Substitutions in a 94-residue minibinder against a Weissella MarR family regulator

The target is a MarR family transcriptional regulator from Weissella, and the sequence shown may be only one domain of it.

Target sequence: MAASEEASFEQINEALVNVFNNVVWIEEASLRESKFNDITIKDMHTIAAISMYETRTASQVAEMVHLTPSAMTSVIDKLVKKGYVERHRDDNDRRVVHLALTHNGRTVFRAHEAFHRGMAHSLFDSLSDDETEAVKKAVLNLQEYLHELIQF

Starting minibinder, the first parent sequence: SKEKQEEIKKLLEEILEVGKERNDPAMNQLKPVGRAGVSTGSKIAALKGGEKFLEEEIADPDTSEKDKETLRKQLELNRKMLKLAREMKAEEEQ

Backbone model:
Amino acid sequence: MAASEEASFEQINEALVNVFNNVVWIEEASLRESKFNDITIKDMHTIAAISMYETRTASQVAEMVHLTPSAMTSVIDKLVKKGYVERHRDDNDRRVVHLALTHNGRTVFRAHEAFHRGMAHSLFDSLSDDETEAVKKAVLNLQEYLHELIQF
Amino acid sequence: SKEKQEEIKKLLEEILEVGKERNDPAMNQLKPVGRAGVSTGSKIAALKGGEKFLEEEIADPDTSEKDKETLRKQLELNRKMLKLAREMKAEEEQ
């Protein structure tokens, strides 16, 4: 029992490492093979954090991707220059600047979303309702664990 | 079935050929659809993601009409692949 549990745990750990490495590799290869090869993986994740569905400020995006406000300003300046992002001042408070995606930004966002949604759905492939709930709980536990690490 | 798998591979090749000038990251996710060892459920998930990408790109008012024409052909092919993959999954469950 204990030896079987340890071997199973080691298999899960190895799989997690491989998943993270492969996701990065696939996203990089996909960008390299596309017309959007002038942005990095970090740029793509910033575009994803801006989102085409939300209205977010540079400060909110910086918090989501773990960058300082000055670092985020630099990233956004480059993405605006490259034609992926726009800045819009809030009509009610002109000190607030919201970010929006251009057409090219939206195309990158949709491609990123499609890849990640496909991957998330594959986690539940051939699972019962009970197994699906267990996987969901495990993923949320990992998310919380990582969130706690970020606070240190 | 072997025949449906070969048809899916042909449709994937046609999608990639039609859209060469629009080589986008989401289209690259479809390459595993034809690979041995990928479950039918995972193929369906990838094709659903591709369908959503194509539908939203076509709906974007900033997408050129020329690009929309190409995207509509790709969407039609993607939907044919999805229908085949769903039929394959139904056969596996019998």
């Amino acid at each position: 029992m204990a030896a079987s549990e340890e071997a199973s745990f080691e298999q899960i750990n190895e799989a997690l490492v491989n998943v993270f490495n492969n996701v990065v590799w696939i996203e990089e290869a996909s960008l390299r093979e596309s017309k959007f090869n002038d942005i990095t993986i970090k740029d793509m994740h910033t575009i994803a954090a801006i989102s085409m569905y939300e209205t977010r400020t540079a400060s909110q995006v910086a918090e989501m991707v773990h960058l300082t406000p000055s670092a985020m300003t630099s990233v956004i300046d480059k993405l605006v220059k490259k034609g992926y992002v726009e800045r819009h001042r809030d009509d009610n408070d002109r000190r607030v600047v919201h970010l929006a995606l251009t057409h090219n930004g939206r195309t990158v966002f949709r491609a990123h979303e499609a890849f990640h949604r496909g991957m998330a759905h594959s986690l539940f492939d051939s699972l019962s309702d009970d197994e699906t709930e267990a996987v969901k709980k495990a993923v949320l536990n990992l998310q919380e664990y990582l969130h706690e690490l970020i606070q240190f | 079935s072997k025949e449906k798998q070969e048809e899916i591979k042909k449709l994937l090749e046609e999608i990639l050929e039609v859209g060469k000038e629009r080589n986008d990251p989401a289209m690259n996710q479809l390459k595993p659809v034809g690979r041995a060892g990928v479950s039918t459920g995972s193929k369906i998930a990838a094709l659903k993601g591709g369908e959503k990408f194509l539908e939203e790109e076509i709906a974007d008012p900033d997408t050129s009409e020329k690009d929309k024409e190409t995207l509509r052909k790709q969407l039609e092919l993607n939907r044919k692949m999805l229908k085949l993959a769903r039929e394959m999954k139904a056969e596996e469950e019998q």

Every structure and effect below is computed, read from predicted complexes judged at their binding interface, and nothing here has been measured.

Trial 1 makes one substitution, E21D, in the binder's first helix. Glu21 has no steady contact with the target. The change is predicted to be strongly deleterious, and the parent sequence stays as it is. The model no longer places the binder reliably, so there are no new contacts to read. Asp keeps the negative charge and is only slightly shorter, so the contacts don't explain the size of the drop.

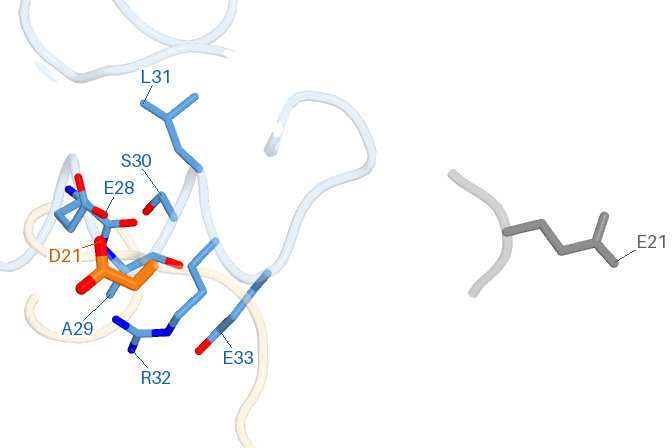
E21D, with the old side chain in gray, the new one in orange and target residues Glu28 to Glu33 in blue, the variant being laid onto the parent's pose. These views use one predicted model apiece and draw its polar contacts as dashes; the text counts only contacts that most of the models share.

Trial 2 combines E21D + S42A + P61E. Ser42, in the third helix, hydrogen-bonds through its backbone to target Asp125; Glu21 and Pro61, the latter in a loop, hold nothing steadily. The set is predicted to be strongly deleterious and is dropped. Again no dependable pose emerges. E21D alone already does this much harm, so the other two can't be judged from this trial.

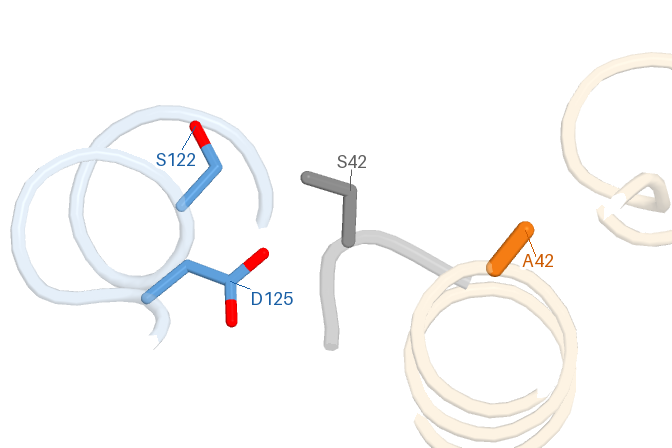
S42A near target residues Ser122 and Asp125, laid onto the parent's pose.

Trial 3 pairs S39A + E57K. Ser39, in a loop, hydrogen-bonds to target Asp125. Glu57, in the third helix, hydrogen-bonds to and packs against target Thr107 and forms a salt bridge with target Arg110. The prediction is strongly deleterious, so neither change is kept, and the binding mode is lost from the model. A likely contributor is Lys57, which would put a positive charge beside Arg110, though the pair can't be separated.

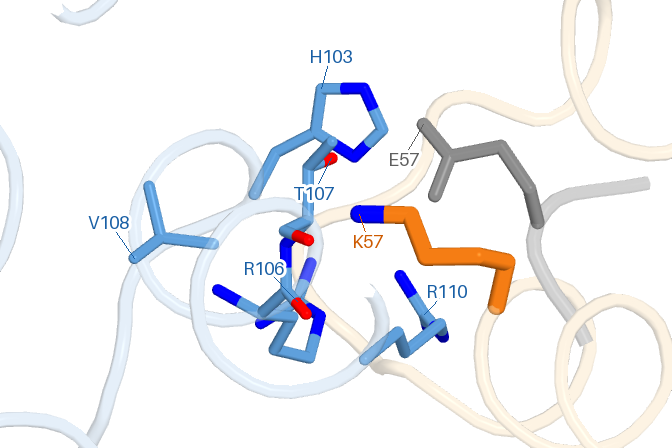
E57K near target residues His103, Arg106, Thr107, Val108 and Arg110, laid onto the parent's pose.

Trial 4 tests S42A by itself, at the residue whose backbone bonds to target Asp125. Alone, it is predicted to be strongly deleterious, and the parent sequence keeps Ser42. The model offers no trustworthy placement. The listed bond belongs to the backbone, which alanine also has, so its loss isn't explained by the side chain's own contacts.

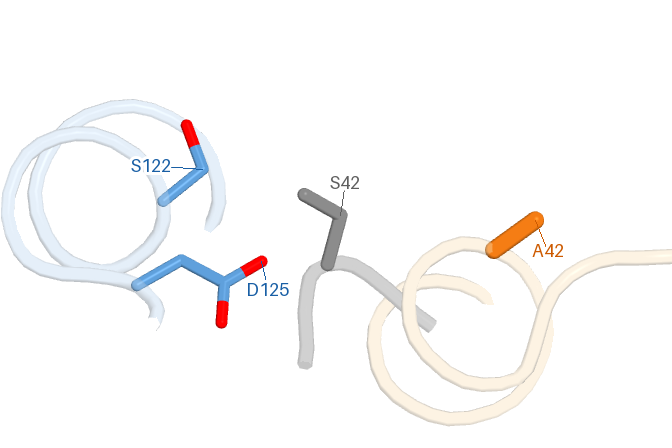
S42A on its own, near target residues Ser122 and Asp125, laid onto the parent's pose.

Trial 5 brings together N23R + G49Y + D60M. The side chain of Asn23, in a loop, hydrogen-bonds to the backbone of target Glu33. Gly49, in the third helix, only grazes target Ala114. Asp60, in a loop, hydrogen-bonds to target His103, packs on Arg110 and forms salt bridges with Arg106 and Arg110. This trio is predicted to be strongly deleterious and is discarded, with no usable pose. Uncharged Met60 can't form those salt bridges, which may be part of the cost, but the three changes are confounded.

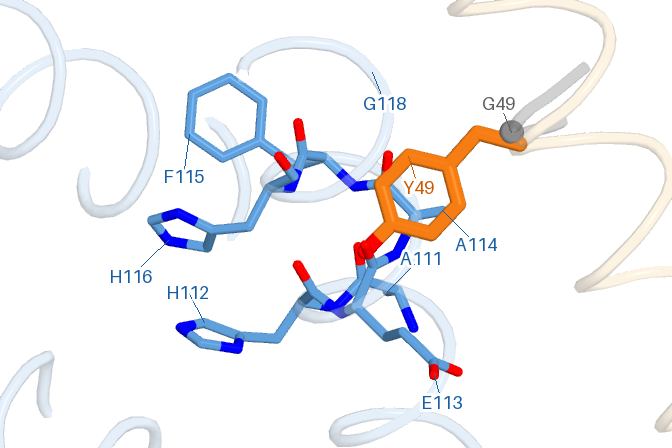
G49Y near target residues Ala111 to His116 and Gly118, laid onto the parent's pose.

Trial 6 makes P25L + A26S at the start of the second helix. Pro25 packs against target Ser30, Ser34, Phe36 and Ala111, and Ala26 also sits against Ala111. Together the substitutions are predicted to be strongly deleterious, and both are rejected. The complex isn't modelled with confidence. Serine is more polar than alanine, which may suit the contact with Ala111 less well, but the leucine could equally be responsible.

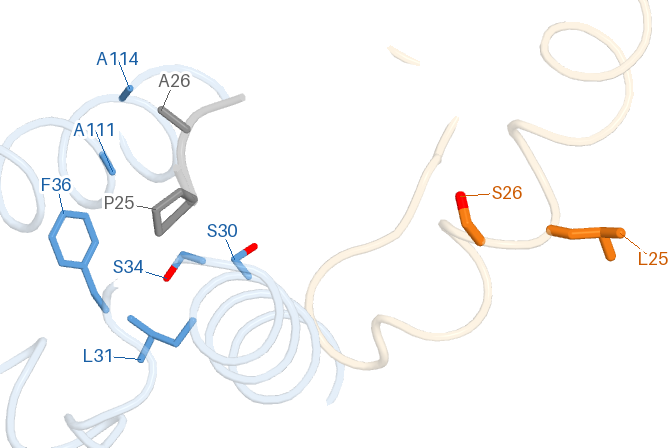
P25L and A26S near target residues Ser30, Leu31, Ser34, Phe36, Ala111 and Ala114, laid onto the parent's pose.

Trial 7 replaces two charged residues of the third helix, K52Q + E57Q. Lys52 forms a salt bridge with target Glu113 while lying near the like-charged Arg117; Glu57 has the Thr107 and Arg110 contacts described above. The outcome is predicted to be strongly deleterious, and the parent sequence is unchanged. No clear binding pose survives. Glutamine is neutral, so neither salt bridge can form, a plausible reason that doesn't say which loss matters more.

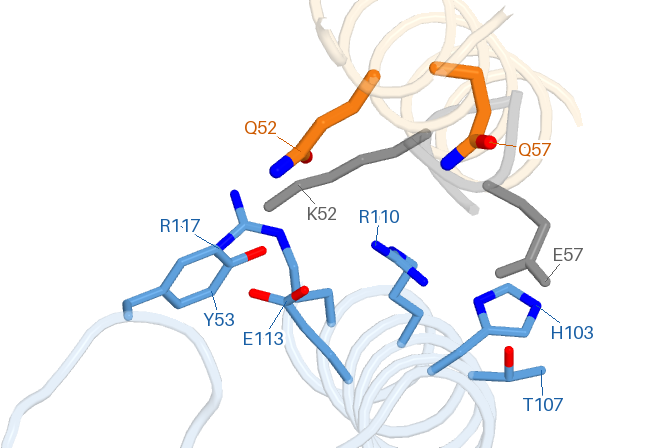
K52Q and E57Q near target residues Tyr53, His103, Thr107, Arg110, Glu113 and Arg117, laid onto the parent's pose.

Trial 8 is the single substitution N23S, at the loop residue whose side chain bonds to the backbone of target Glu33. It is predicted to be strongly deleterious, and Asn23 stays. The model can't settle the binder on the target. Serine is polar too, but shorter, so it may not reach the same partner.

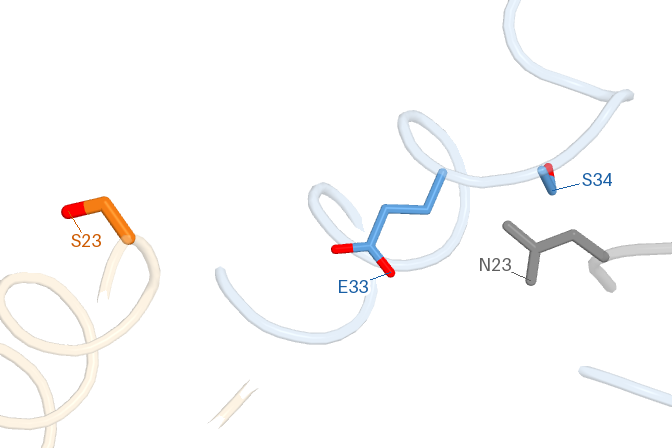
N23S near target residues Glu33 and Ser34, laid onto the parent's pose.

Trial 9 joins A26G + F53Y. Ala26 packs on target Ala111, and Phe53, in the third helix, packs on target Thr107, Arg110 and Ala111. The pair is predicted to be strongly deleterious and isn't adopted. Here a pose can be read, but it has shifted: Gly26 just grazes Ala111, while Tyr53 keeps all three of its predecessor's packing partners. Elsewhere, Lys52 loses its salt bridge with Glu113 and Glu56 its hydrogen bond to target Tyr53. Glycine's missing side chain probably contributes, though the tyrosine isn't cleared.

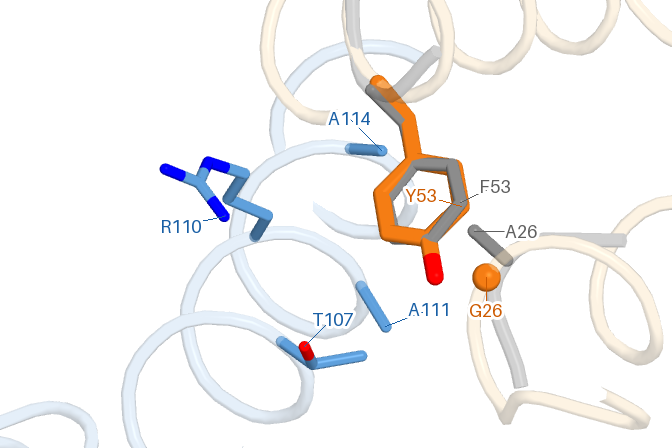
A26G and F53Y near target residues Thr107, Arg110, Ala111 and Ala114.

Trial 10 tries K52R + D60L. Lys52 pairs with target Glu113, and Asp60 with target His103, Arg106 and Arg110. This is predicted to be strongly deleterious, so both original residues remain, and no reliable contacts can be listed. Arginine preserves the positive charge at 52, whereas leucine removes the negative one at 60, so the latter is the likelier problem, though not a proven one.

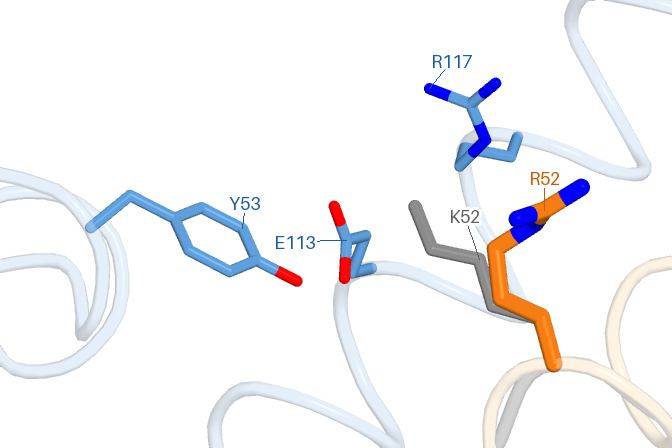
K52R near target residues Tyr53, Glu113 and Arg117, laid onto the parent's pose.

Trial 11 combines E21D + G41S + K48E. Glu21 and Lys48, in the first and third helices, have no steady target contact, and Gly41, at the start of the third helix, only brushes target Asp125. The set is predicted to be beneficial, and all three substitutions enter the parent sequence. Ser41 now hydrogen-bonds to Asp125, Asn23 packs on target Ser34, and Gln29 bonds to and packs on target Ser30. Ala45 loses its packing on Gly118, and Lys52 its salt bridge with Glu113. Serine adds a polar group that glycine lacks, a likely help, but the trial doesn't divide the credit.

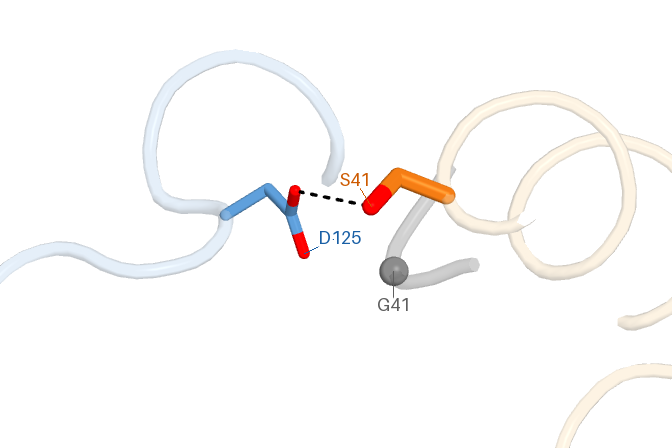
G41S near target residue Asp125.

Trial 12 shortens two side chains, Q29N + E57D. Gln29, in the second helix, bonds to target Ser30 and packs on Ser30 and Phe115. In this parent, Glu57 hydrogen-bonds to target His103 and Thr107, packs on Thr107 and pairs with Arg110. The result is predicted to be strongly deleterious, and neither is carried forward. Asn29 keeps only the Ser30 bond; Asp57 keeps the Thr107 bond and the salt bridge, but loses His103 and the packing. Shorter side chains probably cover less of the target here, with the shares unknown.

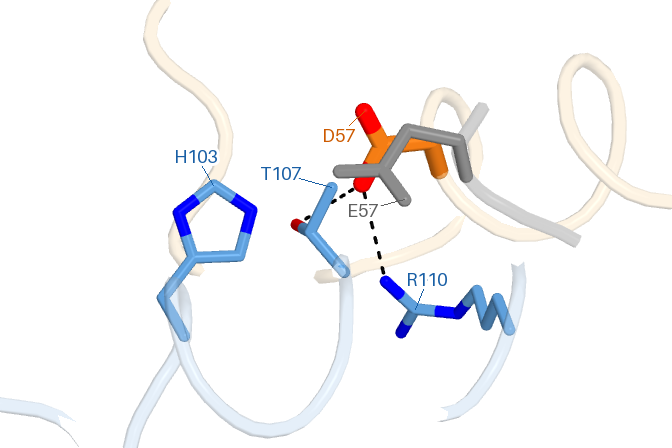
E57D near target residues His103, Thr107 and Arg110.

Trial 13 is A26Y alone. Ala26 packs only on target Ala111. The substitution is predicted to be beneficial, and Tyr26 joins the parent sequence. It packs on Ala111, Ala114 and Phe115. Around it, Lys31 loses its salt bridge with Glu33 and Glu56 its bond to Tyr53, while the backbone of Pro25 gains a hydrogen bond to Ser30. The large aromatic ring likely pays by covering more nonpolar surface.

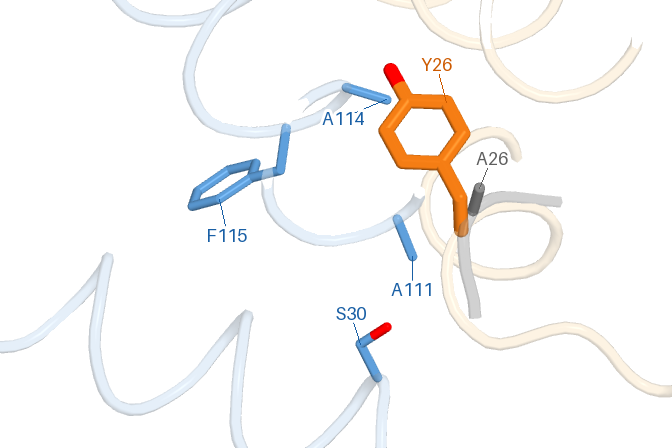
A26Y near target residues Ser30, Ala111, Ala114 and Phe115.

Trial 14 makes R22Y + D62F. Arg22, in the first helix, lies near the like-charged target Lys35. Asp62, in a loop, packs on target His103, bonds to it through its backbone and forms a salt bridge with Arg106. The pair is predicted to be roughly neutral, and the parent sequence is retained. Tyr22 gains a backbone hydrogen bond to Lys35; Phe62 still packs on His103 but loses the other two contacts. Relieving one charge clash may offset losing a salt bridge.

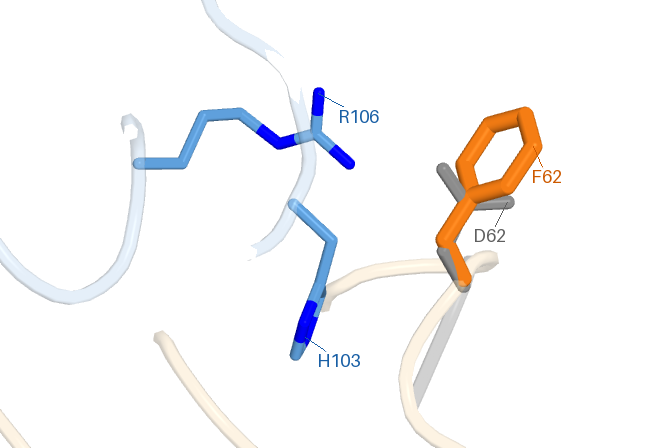
D62F near target residues His103 and Arg106.

Trial 15 changes two small residues of the third helix, A45H + G49S. Ala45 scarcely meets target Gly118, and Gly49 scarcely meets Ala114. Together they are predicted to be beneficial, and both are kept. His45 packs on His121, Ser122 and Asp125 and hydrogen-bonds to Asp125. The side chain of Ser49 bonds to Arg117 and to the backbone of Ala114 and Gly118, while its own backbone also bonds to Arg117. Ser41 loses its bond to Asp125. Added polar groups are the likely benefit, shared in unknown proportion.

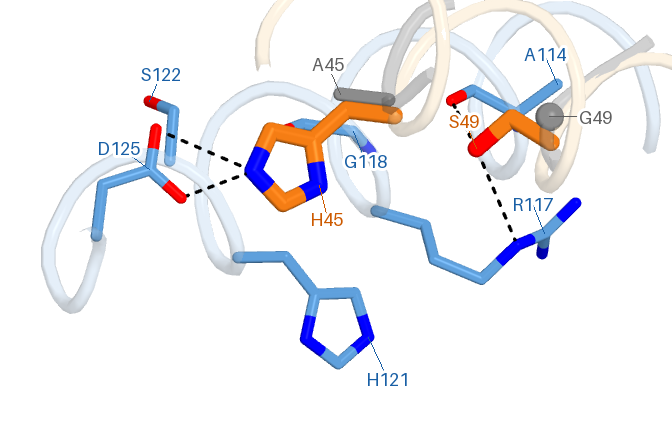
A45H and G49S near target residues Ala114, Arg117, Gly118, His121, Ser122 and Asp125.

Trial 16 is E56R, in the third helix, where Glu56 now makes only marginal contact with target Tyr53 and Arg110. It is predicted to be plainly deleterious, and Glu56 stays. Arg56 does gain a salt bridge with Glu113, but Ser49 loses both its bonds to Arg117. Another positive charge close to Arg110 may be unwelcome.

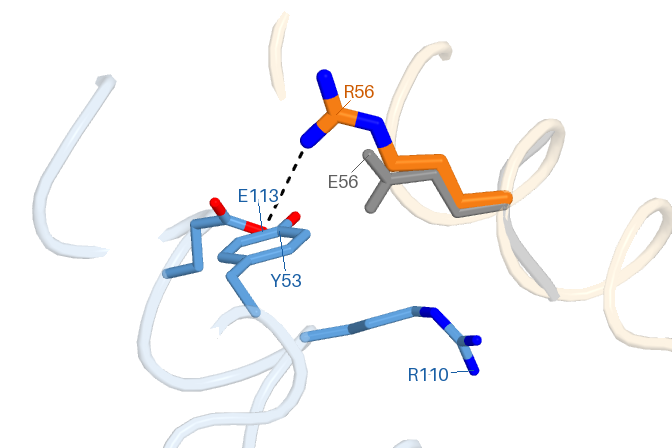
E56R near target residues Tyr53, Arg110 and Glu113.

Trial 17 combines R22Q + N28T + E57V. Arg22 lies near target Lys35, Asn28, in the second helix, barely meets Glu33, and Glu57 holds Thr107 and Arg110. The prediction is strongly deleterious, and none is kept. Thr28 packs on Glu33 and Gln22 lightly touches Lys35, but Val57 only skims Arg110. Valine can offer neither the charge nor the hydrogen bond of Glu57, the likeliest reason, though not an isolated one.

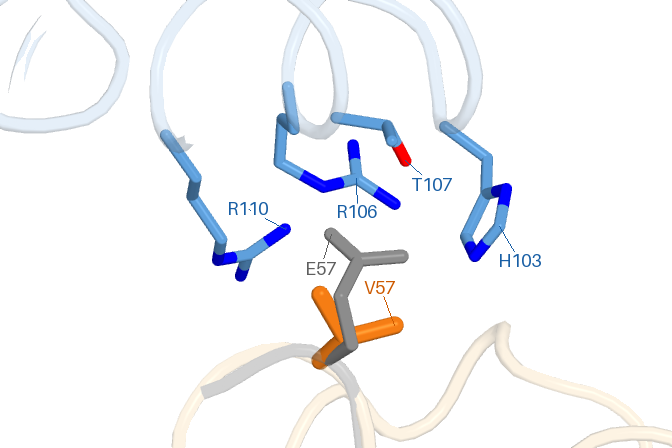
E57V near target residues His103, Arg106, Thr107 and Arg110.

Trial 18 is S49L alone, at the serine bonded to target Arg117 and to the backbone of Ala114 and Gly118. It is predicted to be strongly deleterious, so Ser49 remains. Leu49 packs on Arg117, but all of the serine's hydrogen bonds go, and Tyr26 loses its packing on Phe115. Leucine's side chain can't hydrogen-bond, which fits the result.

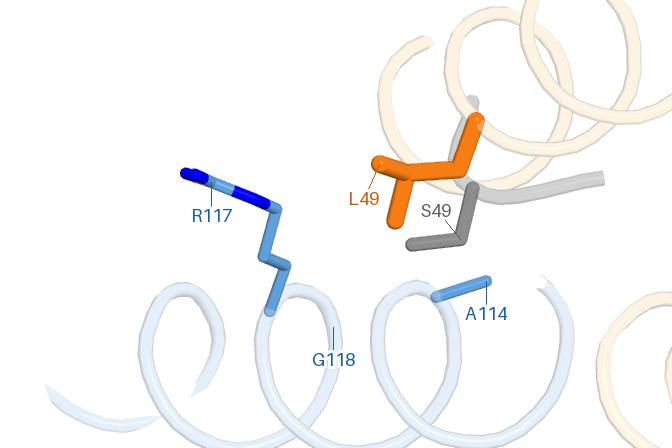
S49L near target residues Ala114, Arg117 and Gly118.

The best design is therefore the parent sequence left by trial 15, carrying E21D + A26Y + G41S + A45H + K48E + G49S, and it is predicted to be far better than the start.

Final sequence: SKEKQEEIKKLLEEILEVGKDRNDPYMNQLKPVGRAGVSTSSKIHALESGEKFLEEEIADPDTSEKDKETLRKQLELNRKMLKLAREMKAEEEQ

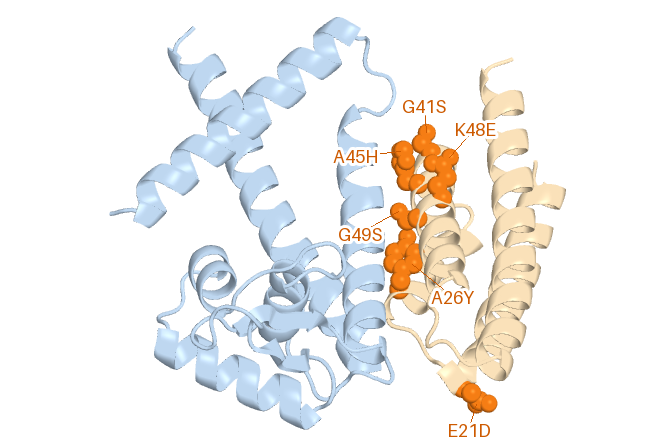
The whole final complex, with the target in pale blue, the binder in pale orange and the side chains that differ from the start as orange spheres.

What the predictions favor on this target is a nonpolar patch flanked by well-placed charge and hydrogen bonds. At binder position 26, a large aromatic side chain suits target Ala111, Ala114 and Phe115; Tyr succeeds alone, while Ser and Gly fail in company. Phe53 and Pro25 pack nearby, and their replacements fared badly only in combinations.

Facing target Arg106 and Arg110, the binder wants negative charge. Keep Glu57: Lys, Gln, Asp and Val all accompany strong losses, and Asp suggests that length matters as well as charge, though each came with other changes. Keep Asp60 too, with the same caution. Asp62 looks more replaceable, since D62F was neutral alongside R22Y. Avoid Arg at 56.

Position 49 favors a small polar residue: Ser arrived in a beneficial pair, and Leu in its place is strongly deleterious. His45 and Ser41 plausibly help near target Asp125, but neither was tested alone. Keep Asn23, whose side chain reaches the backbone of target Glu33; even Ser fails there. Keep Ser42 as well, though the contacts don't say why. Finally, E21D is harmful alone in the starting design yet part of a beneficial set, a reminder that a substitution's predicted effect depends on the sequence around it.